The target is a nucleoside triphosphate pyrophosphatase from Archaea.

Target sequence: MRILLASGSQRRGEILRHRFGRIDQVALTDVDETVPRAPISEQVKQVTSRKAQAVSLDDSYDVTVVADTLVEDPDDEQQALGKPSSREQATAMLLRLRGRRHRVWSATMVFARGEWYSSIENAIVEIGDFSDDALIELIESESWIGKAGGYDMAGAMGQYAQLVEGSESTVLGFTQSSLELLEDLQSLFSISRS

Starting binder sequence: MKKRKRKLILKYGDEEESVTLSSTVEEIDKVLKLLKKLKPLGDDVVEEMAFQIIIALRQGLREELKKLIKFAGKHGVTVEIKEIN

Backbone model:
């Protein structure tokens, strides 16, 4: 099965390569990811849809994948915690999440045989009440750079993050249902073409 | 979370085959084996029909089921998907 991942995310690339072997990966440019205040499910749906419209489809691929992931502000269910622009903003985000639960939303769209198949999922993550020394270490590690909500569950925050509900894949960048669809399609093409 | 089981029923002429499916990766192997039992179909027809069955099972939408039924009907295959308690 030939997969095109239309995402610049290294984490997403690692996930798909681990599960499916060789993939091609391209970053999308010029996608407007700004959205008005709305339920995060609608925000992530809009952004993922814009990515799907921006990708150049190539018939040599069996599947093409786009995705988006947003961290819901635990104090405002219509606001996403974006990527921190500074160490100070990252610190504020980590303090907002510390000792609390929050939702992470992912949308994934898979193009196959002329159509897009989409799913939206959420997970609940609990961040432990980590010490001020741990906070300093997290910030100095720079693991917050480029990360929605200032953290990566597969990175330095992983020792303090607990998945409470939903799938870990949702937190890492893909809906579980889309990964299962891709696994079914890989099995289909492997069996039917052998 | 409780996963619902589904029954896939295929008819071709006087032959009827069925399989009980859960939401696992093994479902596609069962679907392909079921399709191959009914009659020799072209490999591209079997692949397309299995693809549409996967989509119908995963999406659960009436439109995807209608597409599957129409495609299967062109090849003399009757398809039914039922939820089981």
């Amino acid at each position: 099965m030939r997969i095109l991942l239309a995402s610049g995310s290294q984490r997403r690339g690692e996930i798909l390569r681990h599960r499916f072997g060789r993939i091609d990966q391209v970053a999308l440019t010029d996608v407007d990811e700004t959205v008005p205040r709305a339920p995060i499910s609608e925000q992530v749906k809009q952004v993922t849809s814009r990515k799907a419209q921006a990708v150049s489809l190539d018939d040599s691929y069996d599947v093409t994948v786009v995705a988006d992931t947003l961290v819901e502000d635990p104090d405002d269910e219509q606001q996403a915690l974006g990527k921190p622009s500074s160490r100070e903003q990252a610190t504020a985000m980590l303090l907002r999440l510390r000792g609390r639960r929050h939702r992470v939303w992912s949308a994934t769209m898979v193009f196959a045989r002329g159509e897009w198949y989409s799913s939206i999922e959420n997970a609940i993550v609990e961040i432990g009440d980590f010490s001020d020394d741990a906070l300093i270490e997290l910030i100095e590690s720079e693991s917050w750079i480029g990360k929605a909500g200032g953290y990566d569950m597969a990175g330095a925050m992983g020792q303090y993050a607990q998945l409470v509900e939903g799938s870990e894949s949702t937190v890492l960048g893909f809906t579980q249902s889309s990964l299962e669809l891709l696994e079914d399609l890989q099995s289909l093409f492997s069996i039917s073409r052998s | 979370m409780k996963k619902r089981k589904r029954k896939l029923i295929l008819k071709y002429g006087d032959e009827e085959e069925s399989v009980t499916l859960s939401s696992t990766v093994e479902e596609i192997d069962k679907v392909l084996k079921l399709l191959k039992k009914l009659k020799p179909l072209g490999d591209d027809v079997v692949e397309e029909m299995a693809f549409q069955i996967i989509i119908a099972l995963r999406q659960g939408l009436r439109e995807e089921l209608k597409k599957l039924i129409k495609f299967a009907g062109k090849h003399g295959v009757t398809v039914e998907i039922k939820e089981i308690n």

All structures here are computed models of target and binder, and the binding outcomes are predictions drawn from them, not measurements.

## Mutant 1: E27I and E47D

Binder E27 sits in a loop and makes no steady contact with the target. E47, in helix 2, packs against target R113, F189 and S192, forms salt bridges with R113 and R193, and hydrogen-bonds to S192.

Together the edits are predicted to boost binding, and both are kept. I27 has no steady contact either, while the shorter D47 retains only the R113 salt bridge and the S192 hydrogen bond. The contacts do not explain the gain, and neither edit can be credited alone.

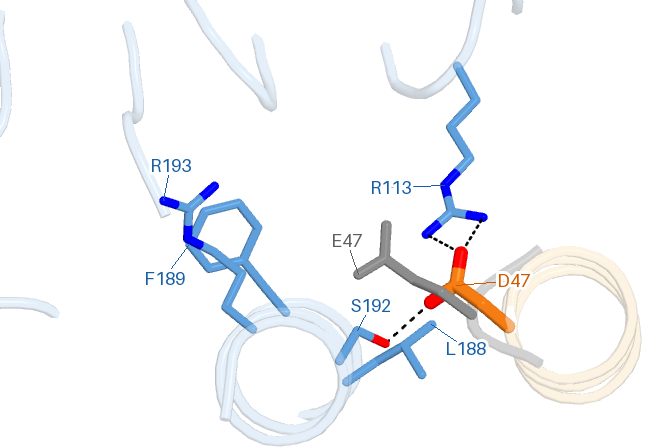
E47D beside target R113, F189, S192 and R193, with the old side chain in gray, the new one in orange and target residues in blue. These views use one predicted model apiece and draw its polar contacts as dashes; the text follows the consensus of the predictions, so the two can differ.

## Mutant 2: Q59I

Q59, in binder helix 2, rests against target Y117 and hydrogen-bonds to the backbone of S118.

This mutant scores above the best design so far and replaces it. I59 gives up the hydrogen bond but packs against both Y117 and L181. A branched hydrocarbon probably suits this aromatic and aliphatic surface better than a polar amide does.

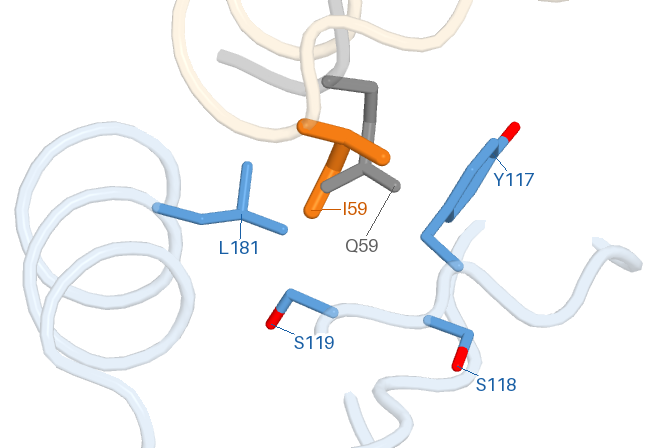
Q59I with target Y117, S118, S119 and L181.

## Mutant 3: F51Y and R58L

Both positions are in binder helix 2. F51 nestles among target A112, R113, Y117, L185 and L188. R58 lies against E180 and L181 and forms salt bridges with E180 and D184.

The pair is predicted to be very harmful and is dropped. The model cannot place the binder with confidence. Tyrosine may push a hydroxyl into a mostly nonpolar pocket, and leucine cannot pair with acids, so either edit could be responsible.

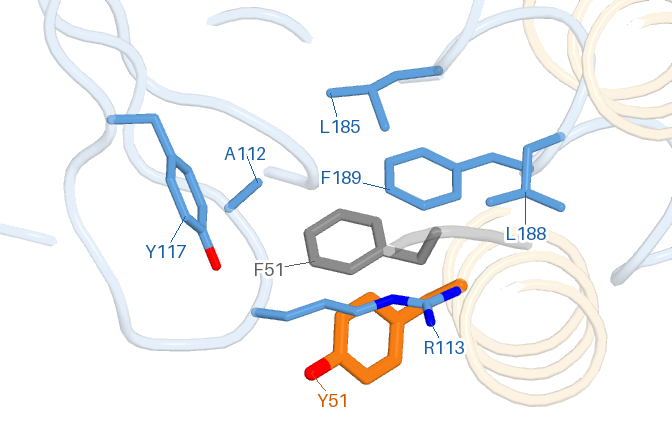
F51Y laid onto the earlier design's pose, among target A112, R113, Y117, L185 and L188.

## Mutant 4: A50D

A50, in binder helix 2, only grazes target L188.

Aspartate here is predicted to diminish binding sharply, so alanine stays. D50 packs against L188 and gains a salt bridge with target R193. That bridge apparently cannot offset the cost of fitting a larger, charged group beside the leucine.

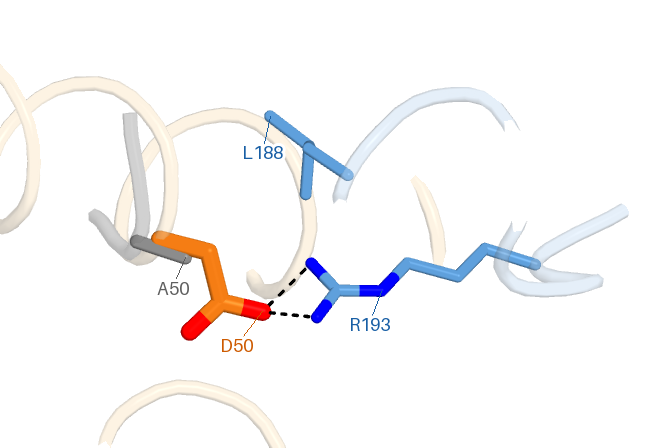
A50D with target L188 and R193.

## Mutant 5: A50Y and I55D

Binder A50 makes glancing contact with target L188, and I55, further along helix 2, packs against Y117 and L181.

The mutant scores far below the best design so far and is set aside. No reliable binding pose emerges. A bulky ring may not fit at position 50, and aspartate at 55 would put a charge against a hydrophobic patch, but the two effects cannot be separated.

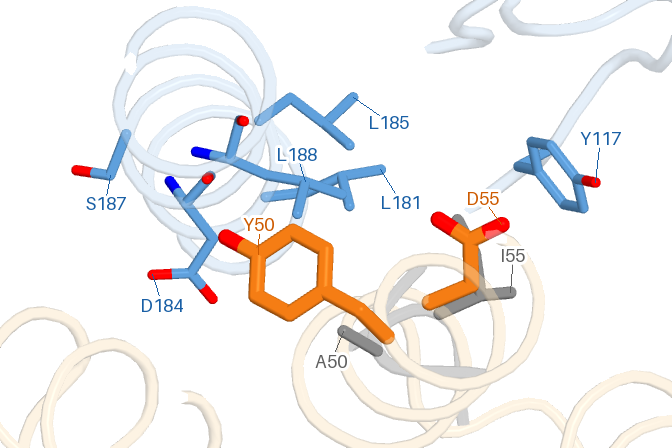
I55D and A50Y laid onto the earlier design's pose, near target Y117, L181, L185 and L188.

## Mutant 6: D47L and R58L

Binder D47 pairs with target R113 and hydrogen-bonds to S192. R58 pairs with target E180 and D184 and leans on L181.

Predicted binding falls steeply, and neither edit is kept. The binder's placement is again uncertain. Leucines cannot form the salt bridges at either end of helix 2, which probably help to position it. R58L appears in both this mutant and mutant 3, each time with another edit, so its own cost is unknown.

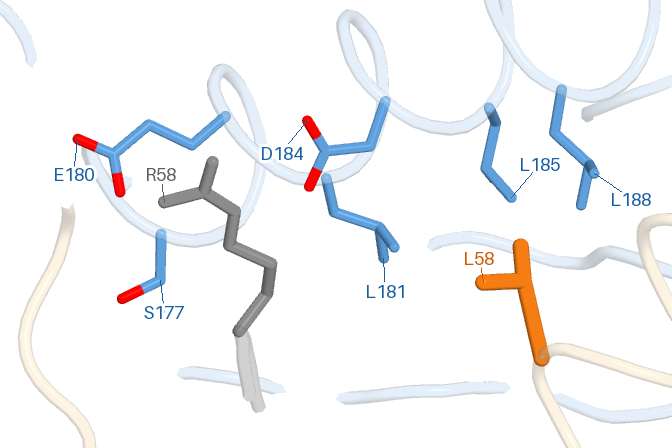
R58L laid onto the earlier design's pose, near target E180, L181 and D184.

## Mutant 7: I59P

Binder I59 covers target Y117 and L181.

Proline is predicted to be harmful, and isoleucine remains. P59 has no steady contact with the target, although binder I28 now reaches target D184. Losing the hydrophobic packing is the likely cause, and proline may also distort the end of helix 2.

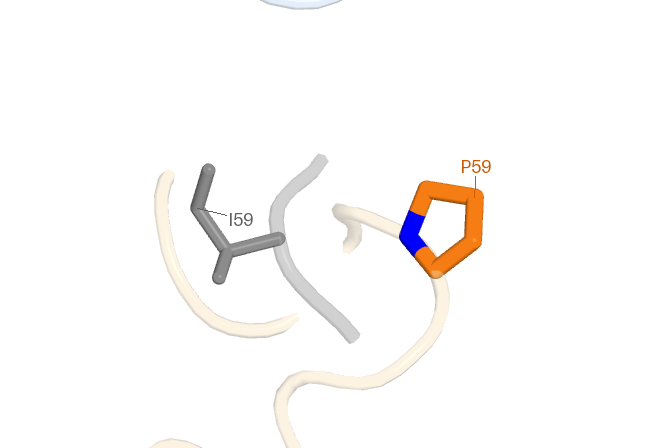
I59P, with the old binder laid onto the new pose and no target residue close enough to be drawn.

## Mutant 8: I28T

I28, in binder helix 1, packs against S187 and L188 on a target helix.

The edit is predicted to be helpful and is carried forward. T28 keeps both contacts and adds a hydrogen bond to the backbone of target D184. Nearby, binder E26 now hydrogen-bonds to target S187 and touches the like-charged E183, while binder E64 is no longer close to target E115. The smaller side chain may let this region sit more snugly, and the hydroxyl could contribute too.

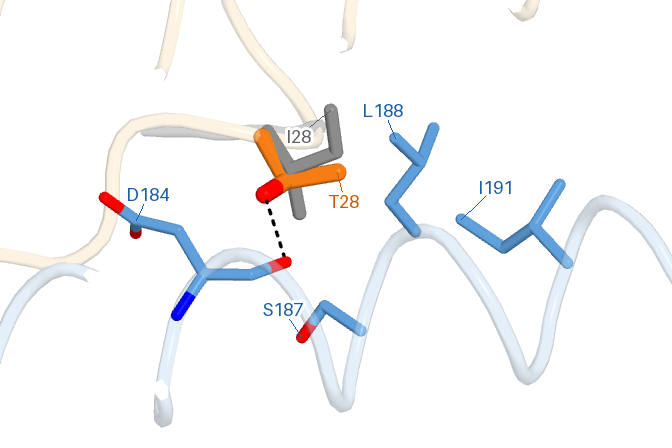
I28T with target D184, S187, L188 and I191.

## Mutant 9: F51D

Binder F51 fills the pocket lined by target A112, R113, Y117, L185, L188 and, in the current model, F189.

This edit alone is predicted to diminish binding greatly and is discarded. The model finds no convincing pose. Aspartate probably leaves much of the pocket empty and buries a charge among nonpolar groups, even with R113 nearby.

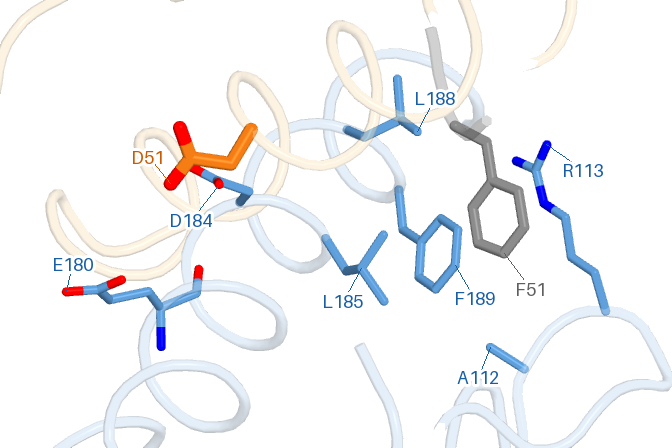
F51D laid onto the earlier design's pose, near target A112, R113, L185, L188 and F189.

## Mutant 10: T28V

Binder T28 touches target S187 and L188 and hydrogen-bonds to the backbone of D184.

Valine is predicted to be harmless but no improvement, so threonine stays. V28 packs against D184, S187 and L188 without the hydrogen bond, and binder E26 loses its contacts with target E183 and S187. Since valine and threonine are similar in shape, the earlier gain over isoleucine probably owes more to size than to the hydroxyl.

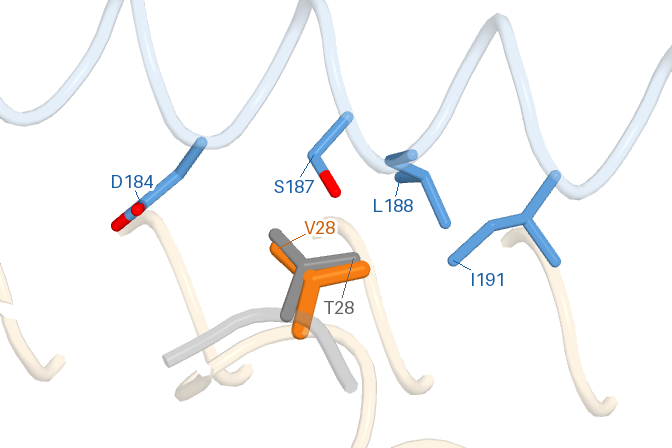
T28V with target D184, S187, L188 and I191.

## Mutant 11: E26K and A50W

E26, in the binder loop before helix 1, touches the like-charged target E183 and hydrogen-bonds to S187. Binder A50 just brushes target L188.

The combination scores far below the best design so far and is not kept. K26 finds no steady partner, and W50 packs against L188 and I191. Binder I27 and T28 lose their hydrogen bonds to target D184, and T28 comes off L188. The large ring may wedge the proteins apart, though K26 could share the blame.

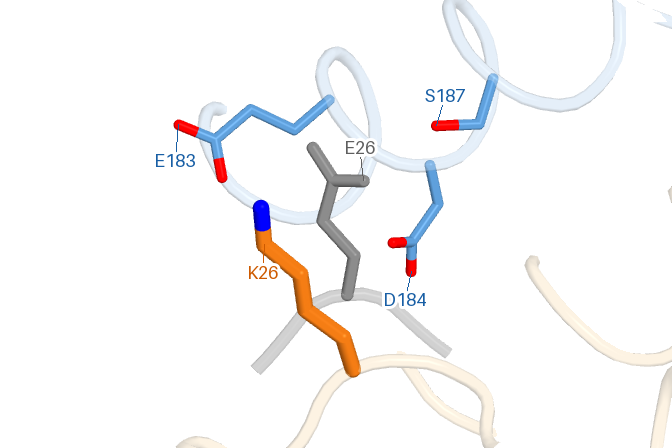
E26K with target E183, D184 and S187.

## Mutant 12: F51N and L61Q

Binder F51 occupies the target's pocket between Y117, L185, L188 and their neighbours. L61, in the loop after helix 2, has only marginal contact with target S118.

These edits are predicted to be very harmful, and both are dropped. N51 reaches only R113 and L188, and Q61 has no steady contact. Binder E26 leaves target E183, and the backbone hydrogen bond from I27 to target D184 disappears. An underfilled pocket would fit the F51D result, although L61Q may also contribute.

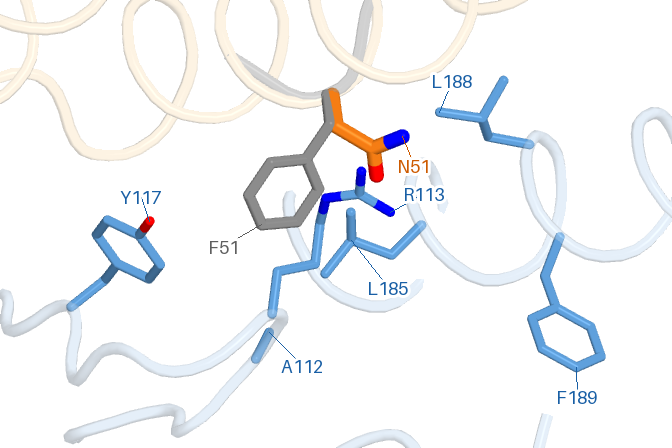
F51N among target A112, R113, Y117, L185, L188 and F189.

## Mutant 13: A50V

Binder A50 sits at the edge of contact with target L188.

Even this modest enlargement is predicted to diminish binding sharply, and alanine is retained. V50 packs against L188, while binder E26 loses its contacts with target E183 and S187. Every larger residue tried at position 50, charged or hydrophobic, belongs to a mutant that scores far lower, which suggests there is little spare room.

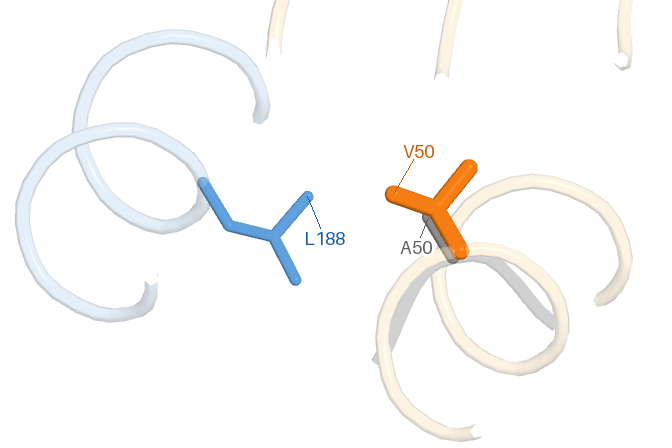
A50V with target L188.

## Mutant 14: I54V

I54, in binder helix 2, lies against target D184 and L188.

The mutant scores far below the best design so far, so I54 stays. V54 touches the same residues, but the binder shifts. Its V25 now packs against target D184 and forms a backbone hydrogen bond to it, E26 leaves target E183 and S187, and E64 approaches the like-charged target E115. Isoleucine's extra carbon may be needed to seat helix 2 against the target helix.

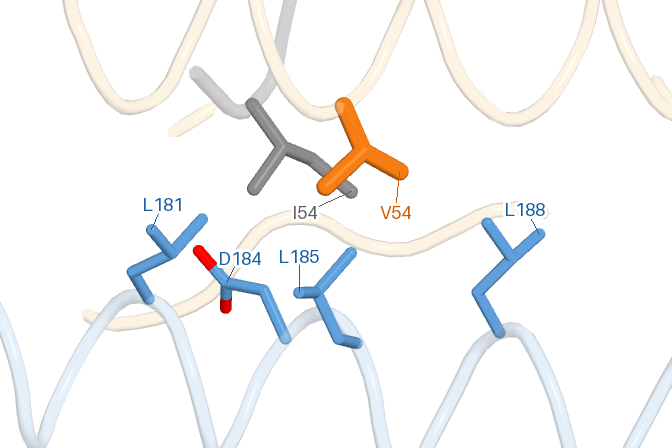
I54V with target L181, D184, L185 and L188.

## Mutant 15: E26P

Binder E26 hydrogen-bonds to target S187 but also presses against E183, another acid.

Proline is predicted to boost binding, and this mutant becomes the best design so far. P26 only skims target D184, yet binder T28 gains hydrogen bonds to D184 through both its backbone and its side chain. Binder E64 is again near target E115. Proline removes the repulsion with E183 and may stiffen the loop in a shape that presents the start of helix 1 to D184.

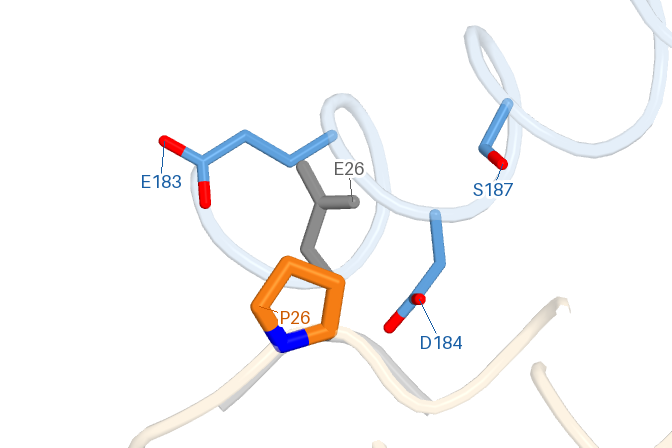
E26P with target E183, D184 and S187.

## Mutant 16: V31I and E48T

V31, in binder helix 1, has no steady contact with the target. E48, in helix 2, forms a salt bridge with target R113.

The pair is predicted to be very harmful and is not carried forward. I31 still makes no steady contact, T48 hardly reaches R113, and binder T28 loses its newly gained hydrogen bonds to target D184. The missing salt bridge is a plausible cause, but the larger I31 could also disturb the binder's own packing.

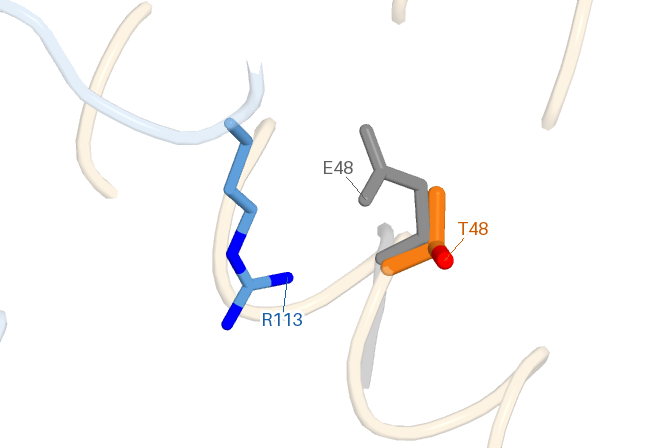
E48T with target R113.

## Mutant 17: S23T

S23, in a binder loop, makes only slight contact with target E180.

Predicted binding is essentially unchanged, and serine is kept. T23 touches E180 just as lightly, so the added methyl group probably has little to act on at this edge of the interface.

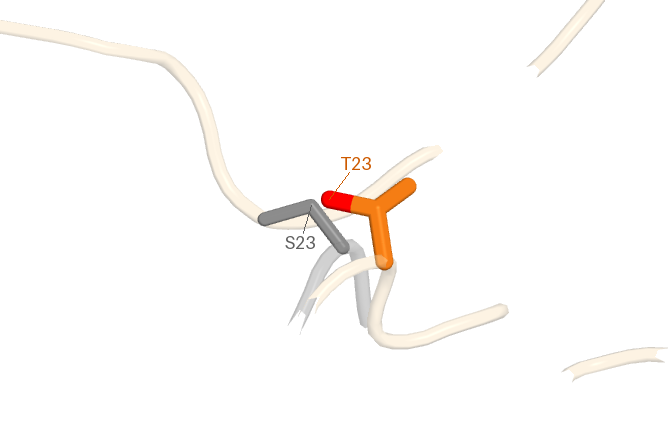
S23T, with no target residue close enough to be drawn.

## What the target wants

The best design overall is mutant 15, which carries E26P, E27I, I28T, E47D and Q59I. It scores far above the starting binder, and its interface is modelled with confidence.

Final binder sequence: MKKRKRKLILKYGDEEESVTLSSTVPITDKVLKLLKKLKPLGDDVVDEMAFQIIIALRIGLREELKKLIKFAGKHGVTVEIKEIN

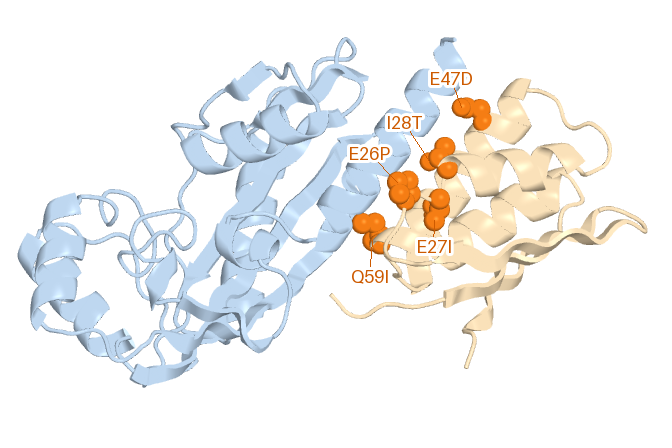
The whole final complex, with the target in pale blue, the binder in pale orange and side chains that differ from the start as orange spheres.

The predictions favor a hydrophobic face on binder helix 2. F51 fills the pocket formed by target A112, R113, Y117, L185 and L188. I54 rests on target D184 and L188, while I55 and I59 cover target Y117 and L181. From helix 1, binder L32 adds packing against target L188 and I191, though it is never varied.

Complementary charges flank this core. Binder D47 and E48 meet target R113, and binder R58 meets target E180 and D184. Every mutant that removes one of these charges scores far lower, but each also carries a second edit, so their individual worth is uncertain.

Around the start of helix 1, the models favor proline at binder position 26 and a small branched residue, threonine or valine, at 28. In the final model, binder I27 and T28 both hydrogen-bond to target D184.

The predictions argue against enlarging binder A50, putting a small polar or charged residue at 51, shortening I54 or placing proline at 59. An added contact is not enough in itself, since the new salt bridge from A50D and the new packing from A50V both come with much weaker predicted binding.